Q: What surface of the target does this binder cover?

A: The target is shikimate kinase from Rothia. The three-helix minibinder lies across its glycine-rich loops, between a helical patch of hydrophobic residues and a stretch rich in arginine.

Q: Here is the target sequence: MQEGFLDRQRPIIMIGPMAAGKSYIGSHLARFYGYKFIDADTYFVEKFGPIPDFFREHGEAAFRRAETEVIREVLESPAFRNCIFSLGGGAPMTDSVAEMLRGETVIYVQVDAETVRPRIEGNKTRPLLQPNPVQRWKEIMNDRRSRYEELASYVLDARGNPGISQMTAEIQQFILSRKTRSSK

And the starting binder: DDEGEVDFDRILWFFLERLLDHREEKGEDLEELLERIYDMLSNPEEFTREEVFDFLDEADEVIQQ

Co-folded model of the target and the binder:
Amino acid sequence: MQEGFLDRQRPIIMIGPMAAGKSYIGSHLARFYGYKFIDADTYFVEKFGPIPDFFREHGEAAFRRAETEVIREVLESPAFRNCIFSLGGGAPMTDSVAEMLRGETVIYVQVDAETVRPRIEGNKTRPLLQPNPVQRWKEIMNDRRSRYEELASYVLDARGNPGISQMTAEIQQFILSRKTRSSK
Amino acid sequence: DDEGEVDFDRILWFFLERLLDHREEKGEDLEELLERIYDMLSNPEEFTREEVFDFLDEADEVIQQ
Repeated sequence: MQEGFLDRQRPIIMIGPMAAGKSYIGSHLARFYGYKFIDADTYFVEKFGPIPDFFREHGEAAFRRAETEVIREVLESPAFRNCIFSLGGGAPMTDSVAEMLRGETVIYVQVDAETVRPRIEGNKTRPLLQPNPVQRWKEIMNDRRSRYEELASYVLDARGNPGISQMTAEIQQFILSRKTRSSK
Repeated sequence: DDEGEVDFDRILWFFLERLLDHREEKGEDLEELLERIYDMLSNPEEFTREEVFDFLDEADEVIQQ
């Protein structure tokens, strides 16, 4: 029995577009299989205070630099071993973040427009918004998909809303298989 | 080309992304917040800077709970 094995596990990173369910899936994975769960934006707020205040005082470019430092801390510190770490959808687009993720265990939560449509639109009585939110999601996804695919150690197919138990078990099986390969 | 500029469109889309990423996890009804952010994105001339940041403060607080 490798008793300390999970305690030495480097963070398992969750990436994907907005509305993919990264934090939902990640938090359930953590609960079901005994990991801690960390959301990068939530941790940013713990370190730096409210994000709107940060934007107001420093702007977006400074936010992305501080976000990179938050991510670096989680990836490098032993305090964050044995955790599921979800990133905001835009974080992997920062080149320094992408470089830090290469070689890590990165789960890309794959969705399509039809899967996310009810999550984005929600209210049936909402008028047609301009810009169209689902069309905007597709445009953003076109810009980001190749980066998510490049960084992924594993692509979790979340299209059509598979059950949470199925999805988290699939991820856990991959995590365990990766440890077996690494120990060779 | 928005090179070097920060505008409310970019900030609002960033927060829309955060709201949607936390929607199921929080177990809260975010429909009102979503309606308000879509209204701001669709009708930017109807909202002041202060009104937008007051909304963002509220949204950030809900996400952090």

How are swaps in the binder judged?

A: Every structure and every effect on binding is a computer prediction, not a measurement. Each round is compared with the baseline, the best design so far.

Q: What happens with R18K and F53Y?

A: They are expected to hurt. Lysine keeps the salt bridge to target D41 but loses arginine's contact with target I51. Tyrosine still lies against target P52 and R56, so the shorter lysine may be responsible, though the pair cannot be separated.

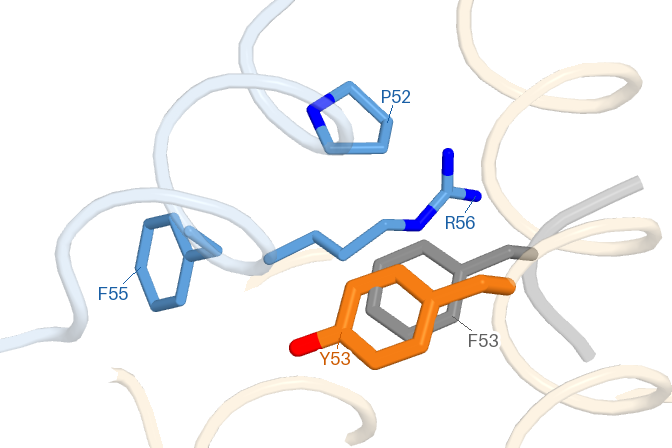
F53Y beside target P52, F55 and R56, with the old side chain gray, the new one orange and target residues blue. Dashes in these pictures mark polar contacts in a single prediction; the discussion ignores those that don't recur across predictions.

Q: And H22F with L56F?

A: These should hurt badly. In the baseline, binder H22 hydrogen-bonds to target D39, and binder L56 rests on target P52. The variant cannot be placed reliably, but phenylalanine lacks histidine's polar atoms and might crowd the proline.

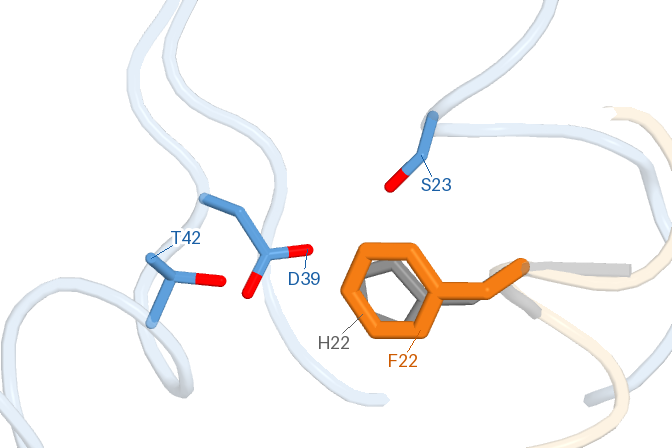
H22F, laid onto the earlier design's pose, with target S23, D39 and T42.

Q: What about W13D and F15K?

A: They too are expected to hurt greatly, and the binding geometry becomes uncertain. Binder W13 normally covers target M18 and R136, while binder F15 covers target I51 and P52. Burying charges in place of these rings is plausibly costly.

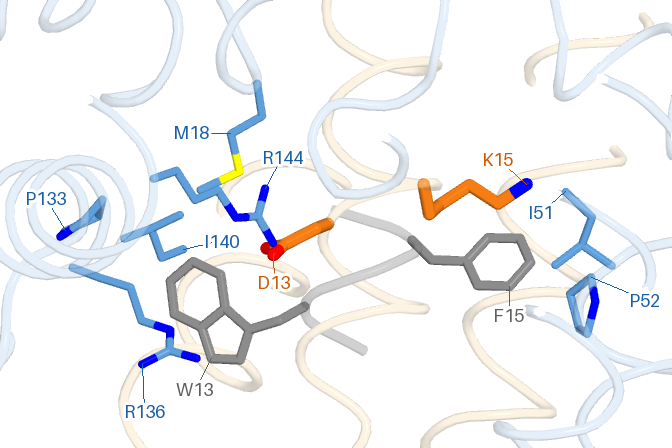
W13D and F15K with target M18, I51, P52 and R136.

Q: How do E31N and F53S fare?

A: Predicted binding is about unchanged, so the baseline stays. Binder position 31 trades a salt bridge with target R126 for a hydrogen bond to target N123. Serine gives up the ring's packing but hydrogen-bonds to target R56. The new contacts may offset the losses.

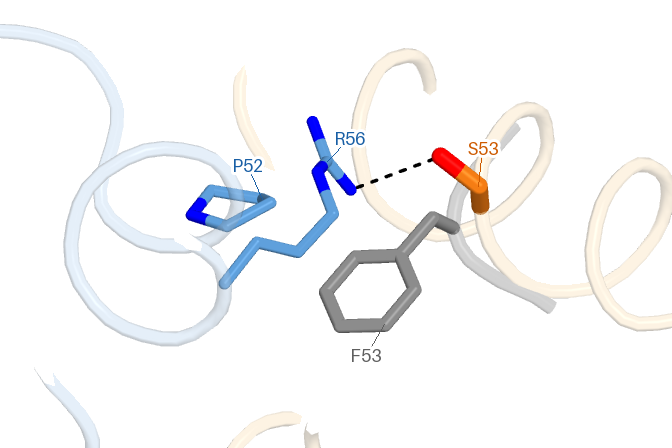
F53S beside target P52 and R56.

Q: What do V6K and L34R do?

A: They should make little difference. Binder position 6, in a loop, has no lasting target contact either way. Arginine on helix 2 reaches target G122, but binder R23 and S42 lose hydrogen bonds to the target backbone.

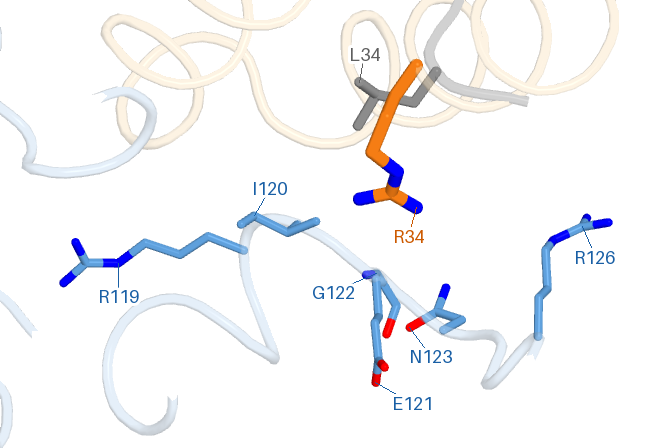
L34R near target R119, G122 and R126.

Q: And F15Y with R18L?

A: This round is expected to hurt, and it yields no trustworthy pose. Both original residues touch target I51. Leucine cannot keep the salt bridge to target D41, and tyrosine brings a hydroxyl to a hydrophobic patch; either could matter.

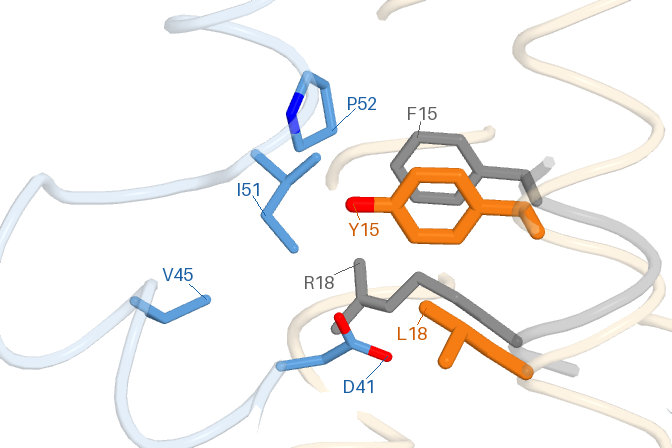
F15Y and R18L with target D41, V45, I51 and P52.

Q: What comes of E35D and D60E?

A: They are expected to help greatly, and both enter the baseline. On helix 2, binder E35 only grazes target R126, whereas the shorter aspartate forms salt bridges with target K124 and R126. On helix 3, the longer glutamate loses a hydrogen bond to the backbone of target I51 but lies against target P50 as well as P52. Binder D9 also gains a salt bridge to target R136. Neither swap alters charge, which suggests that placement of the acids matters.

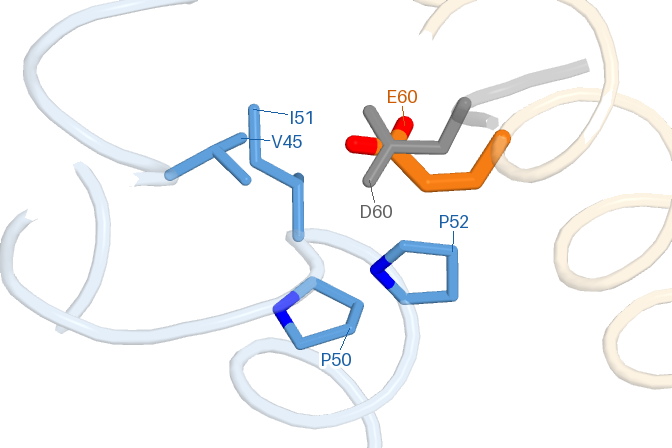
D60E beside target V45, P50, I51 and P52.

Q: On that baseline, what about I11Y and F15M?

A: The prediction is that they hurt severely. Tyrosine keeps the contact with target F55 and adds a hydrogen bond to its backbone. Methionine, however, hardly reaches target P52, so losing the ring's broad hydrophobic face is the likelier cause.

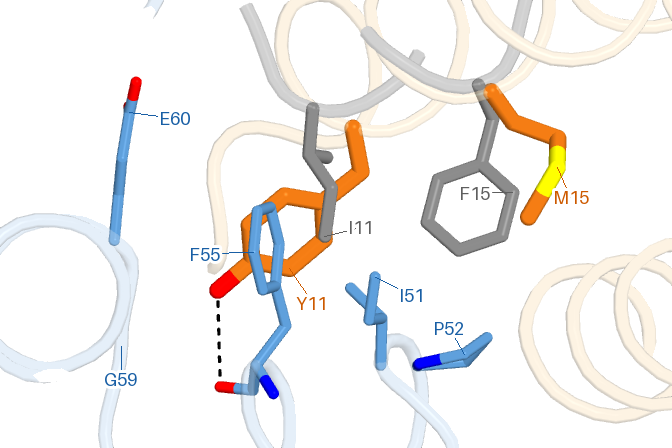
I11Y and F15M with target I51, P52 and F55.

Q: And F15I with F53Y?

A: Again, they should hurt a great deal. Isoleucine touches target P52 but not I51, and tyrosine keeps target R56 while leaving P52 and F55. Together they appear to thin the cover over the hydrophobic patch.

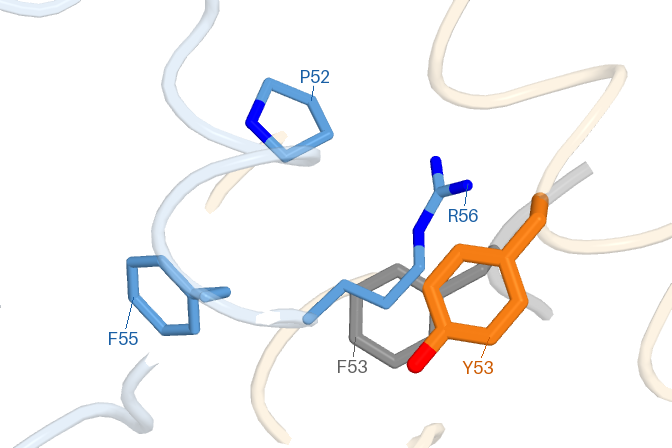
F53Y with target P52, F55 and R56.

Q: How does L34R do alongside S42D?

A: No real change is expected. Arginine only brushes target residues 119 to 123, and aspartate loses serine's hydrogen bond to the backbone of target Q130. Gains elsewhere, including a salt bridge from binder D21 to target K22, may compensate.

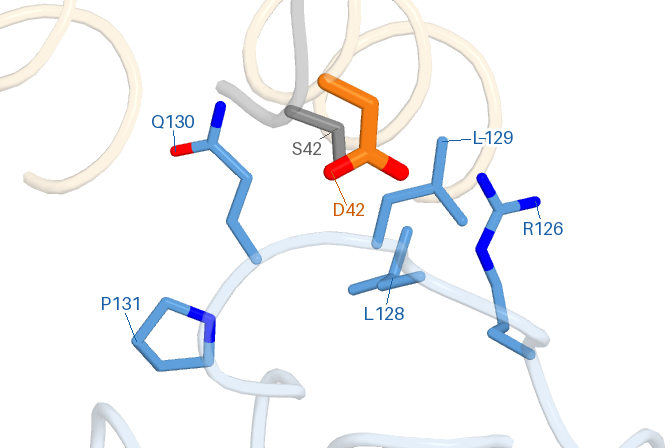
S42D near target R126, L129 and Q130.

Q: What about L34E and Y38D?

A: They are predicted to be roughly neutral. Glutamate finds no steady partner. Binder position 38 loses its hydrogen bond to target I120 and its packing against R126, L129 and P133, touching target L128 instead. The contacts do not explain why this costs so little.

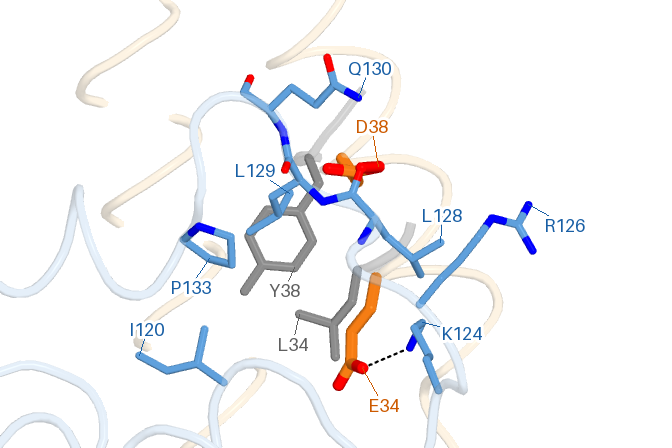
L34E and Y38D with target I120, R126, L128, L129 and P133.

Q: And E5N with F53E?

A: Expect them to hurt sharply. Binder position 5 loses a backbone hydrogen bond with target E60, and the new glutamate leaves target P52 and F55, keeping only R56. Since serine is tolerated there in an earlier round, the trouble may be an acid near the hydrophobic patch and target D53, more than the missing ring.

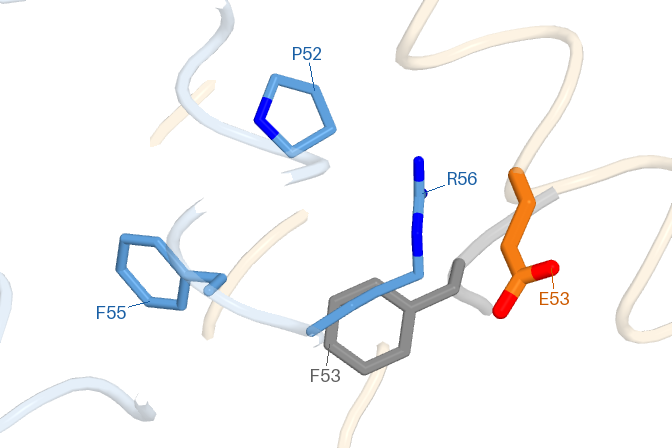
F53E beside target P52, F55 and R56.

Q: What happens with W13N and R23E?

A: This pair is expected to help, and both swaps are carried forward. Asparagine largely gives up tryptophan's contacts with target M18, R136 and I140, while binder L16 now meets M18. Glutamate loses arginine's hydrogen bonds to the backbone of target R119 and I120, but removes a positive charge close to target R126. Binder D21 also pairs with target K22. Relieved repulsion is a plausible reason, though neither swap is tested alone.

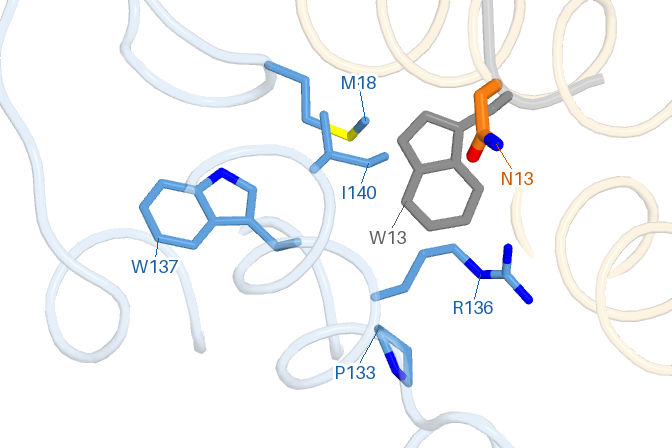
W13N near target M18, R136 and I140.

Q: How about E3Y and R10E?

A: They are likely to hurt. Tyrosine, in the binder's opening loop, merely skims target R56. Binder R10 forms a salt bridge with target E60, and glutamate sets like charges together instead, which probably explains the setback.

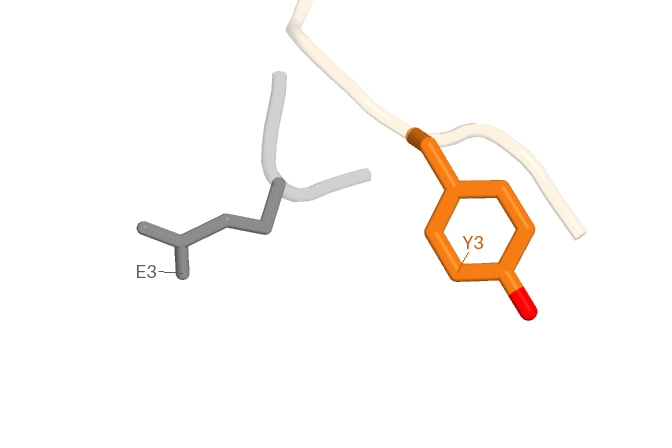
E3Y, with the old binder laid onto the new pose and no target residue close enough to draw.

Q: And E5D with L34R?

A: Predicted binding stays about level, so neither is kept. Aspartate makes a backbone hydrogen bond with target E60, while arginine gives up leucine's packing against target R126 for glancing contacts. These may cancel out.

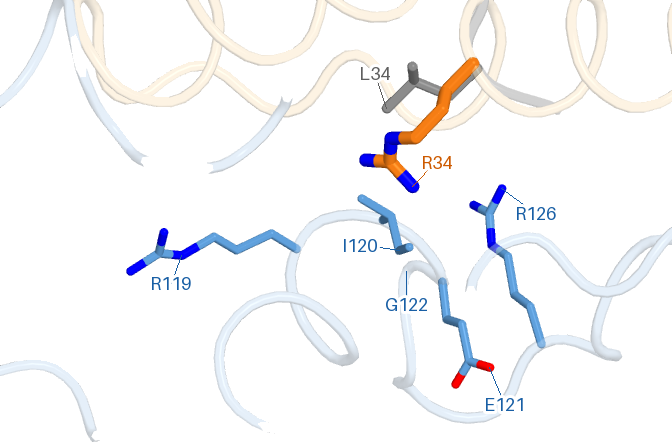
L34R with target R119, I120, E121, G122 and R126.

Q: Which design comes out best overall?

A: The one carrying W13N, R23E, E35D and D60E, which is predicted to bind far better than the start, with a confidently modelled interface.

Its sequence is: DDEGEVDFDRILNFFLERLLDHEEEKGEDLEELLDRIYDMLSNPEEFTREEVFDFLDEAEEVIQQ

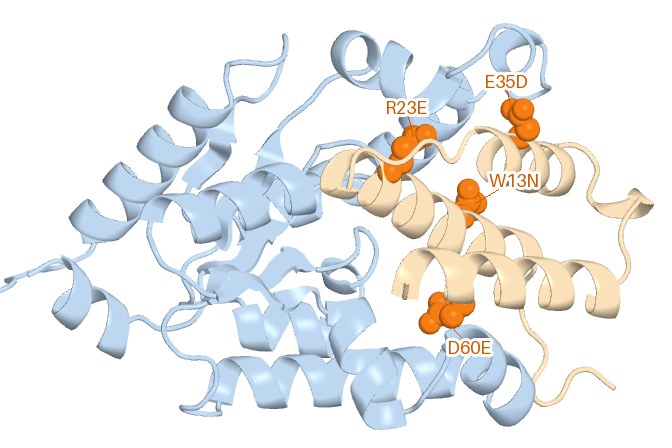
The whole final complex, target pale blue and binder pale orange, with side chains that differ from the start as orange spheres.

Q: So what does this target want from a binder?

A: The predictions favor hydrophobic cover over target I51, P52 and F55, supplied by binder I11, F14, F15, F53 and L56. Every round replacing F15 is expected to hurt, though each includes a second swap. Binder L16 and L20 similarly cover target M18.

They also favor locally matched charges. Binder R10 and R18 meet target E60 and D41, while binder acids at 9, 21 and 24 meet target R136, K22 and R119, and those at 31 and 35 meet target R126. Aspartate at binder position 35 with glutamate at 60 gives the largest predicted gain, whereas positions 34, 38 and 42 seem tolerant.

The predictions argue against acids at binder positions 10 and 53, phenylalanines together at 22 and 56, and possibly a positive charge at 23, beside the target's arginines.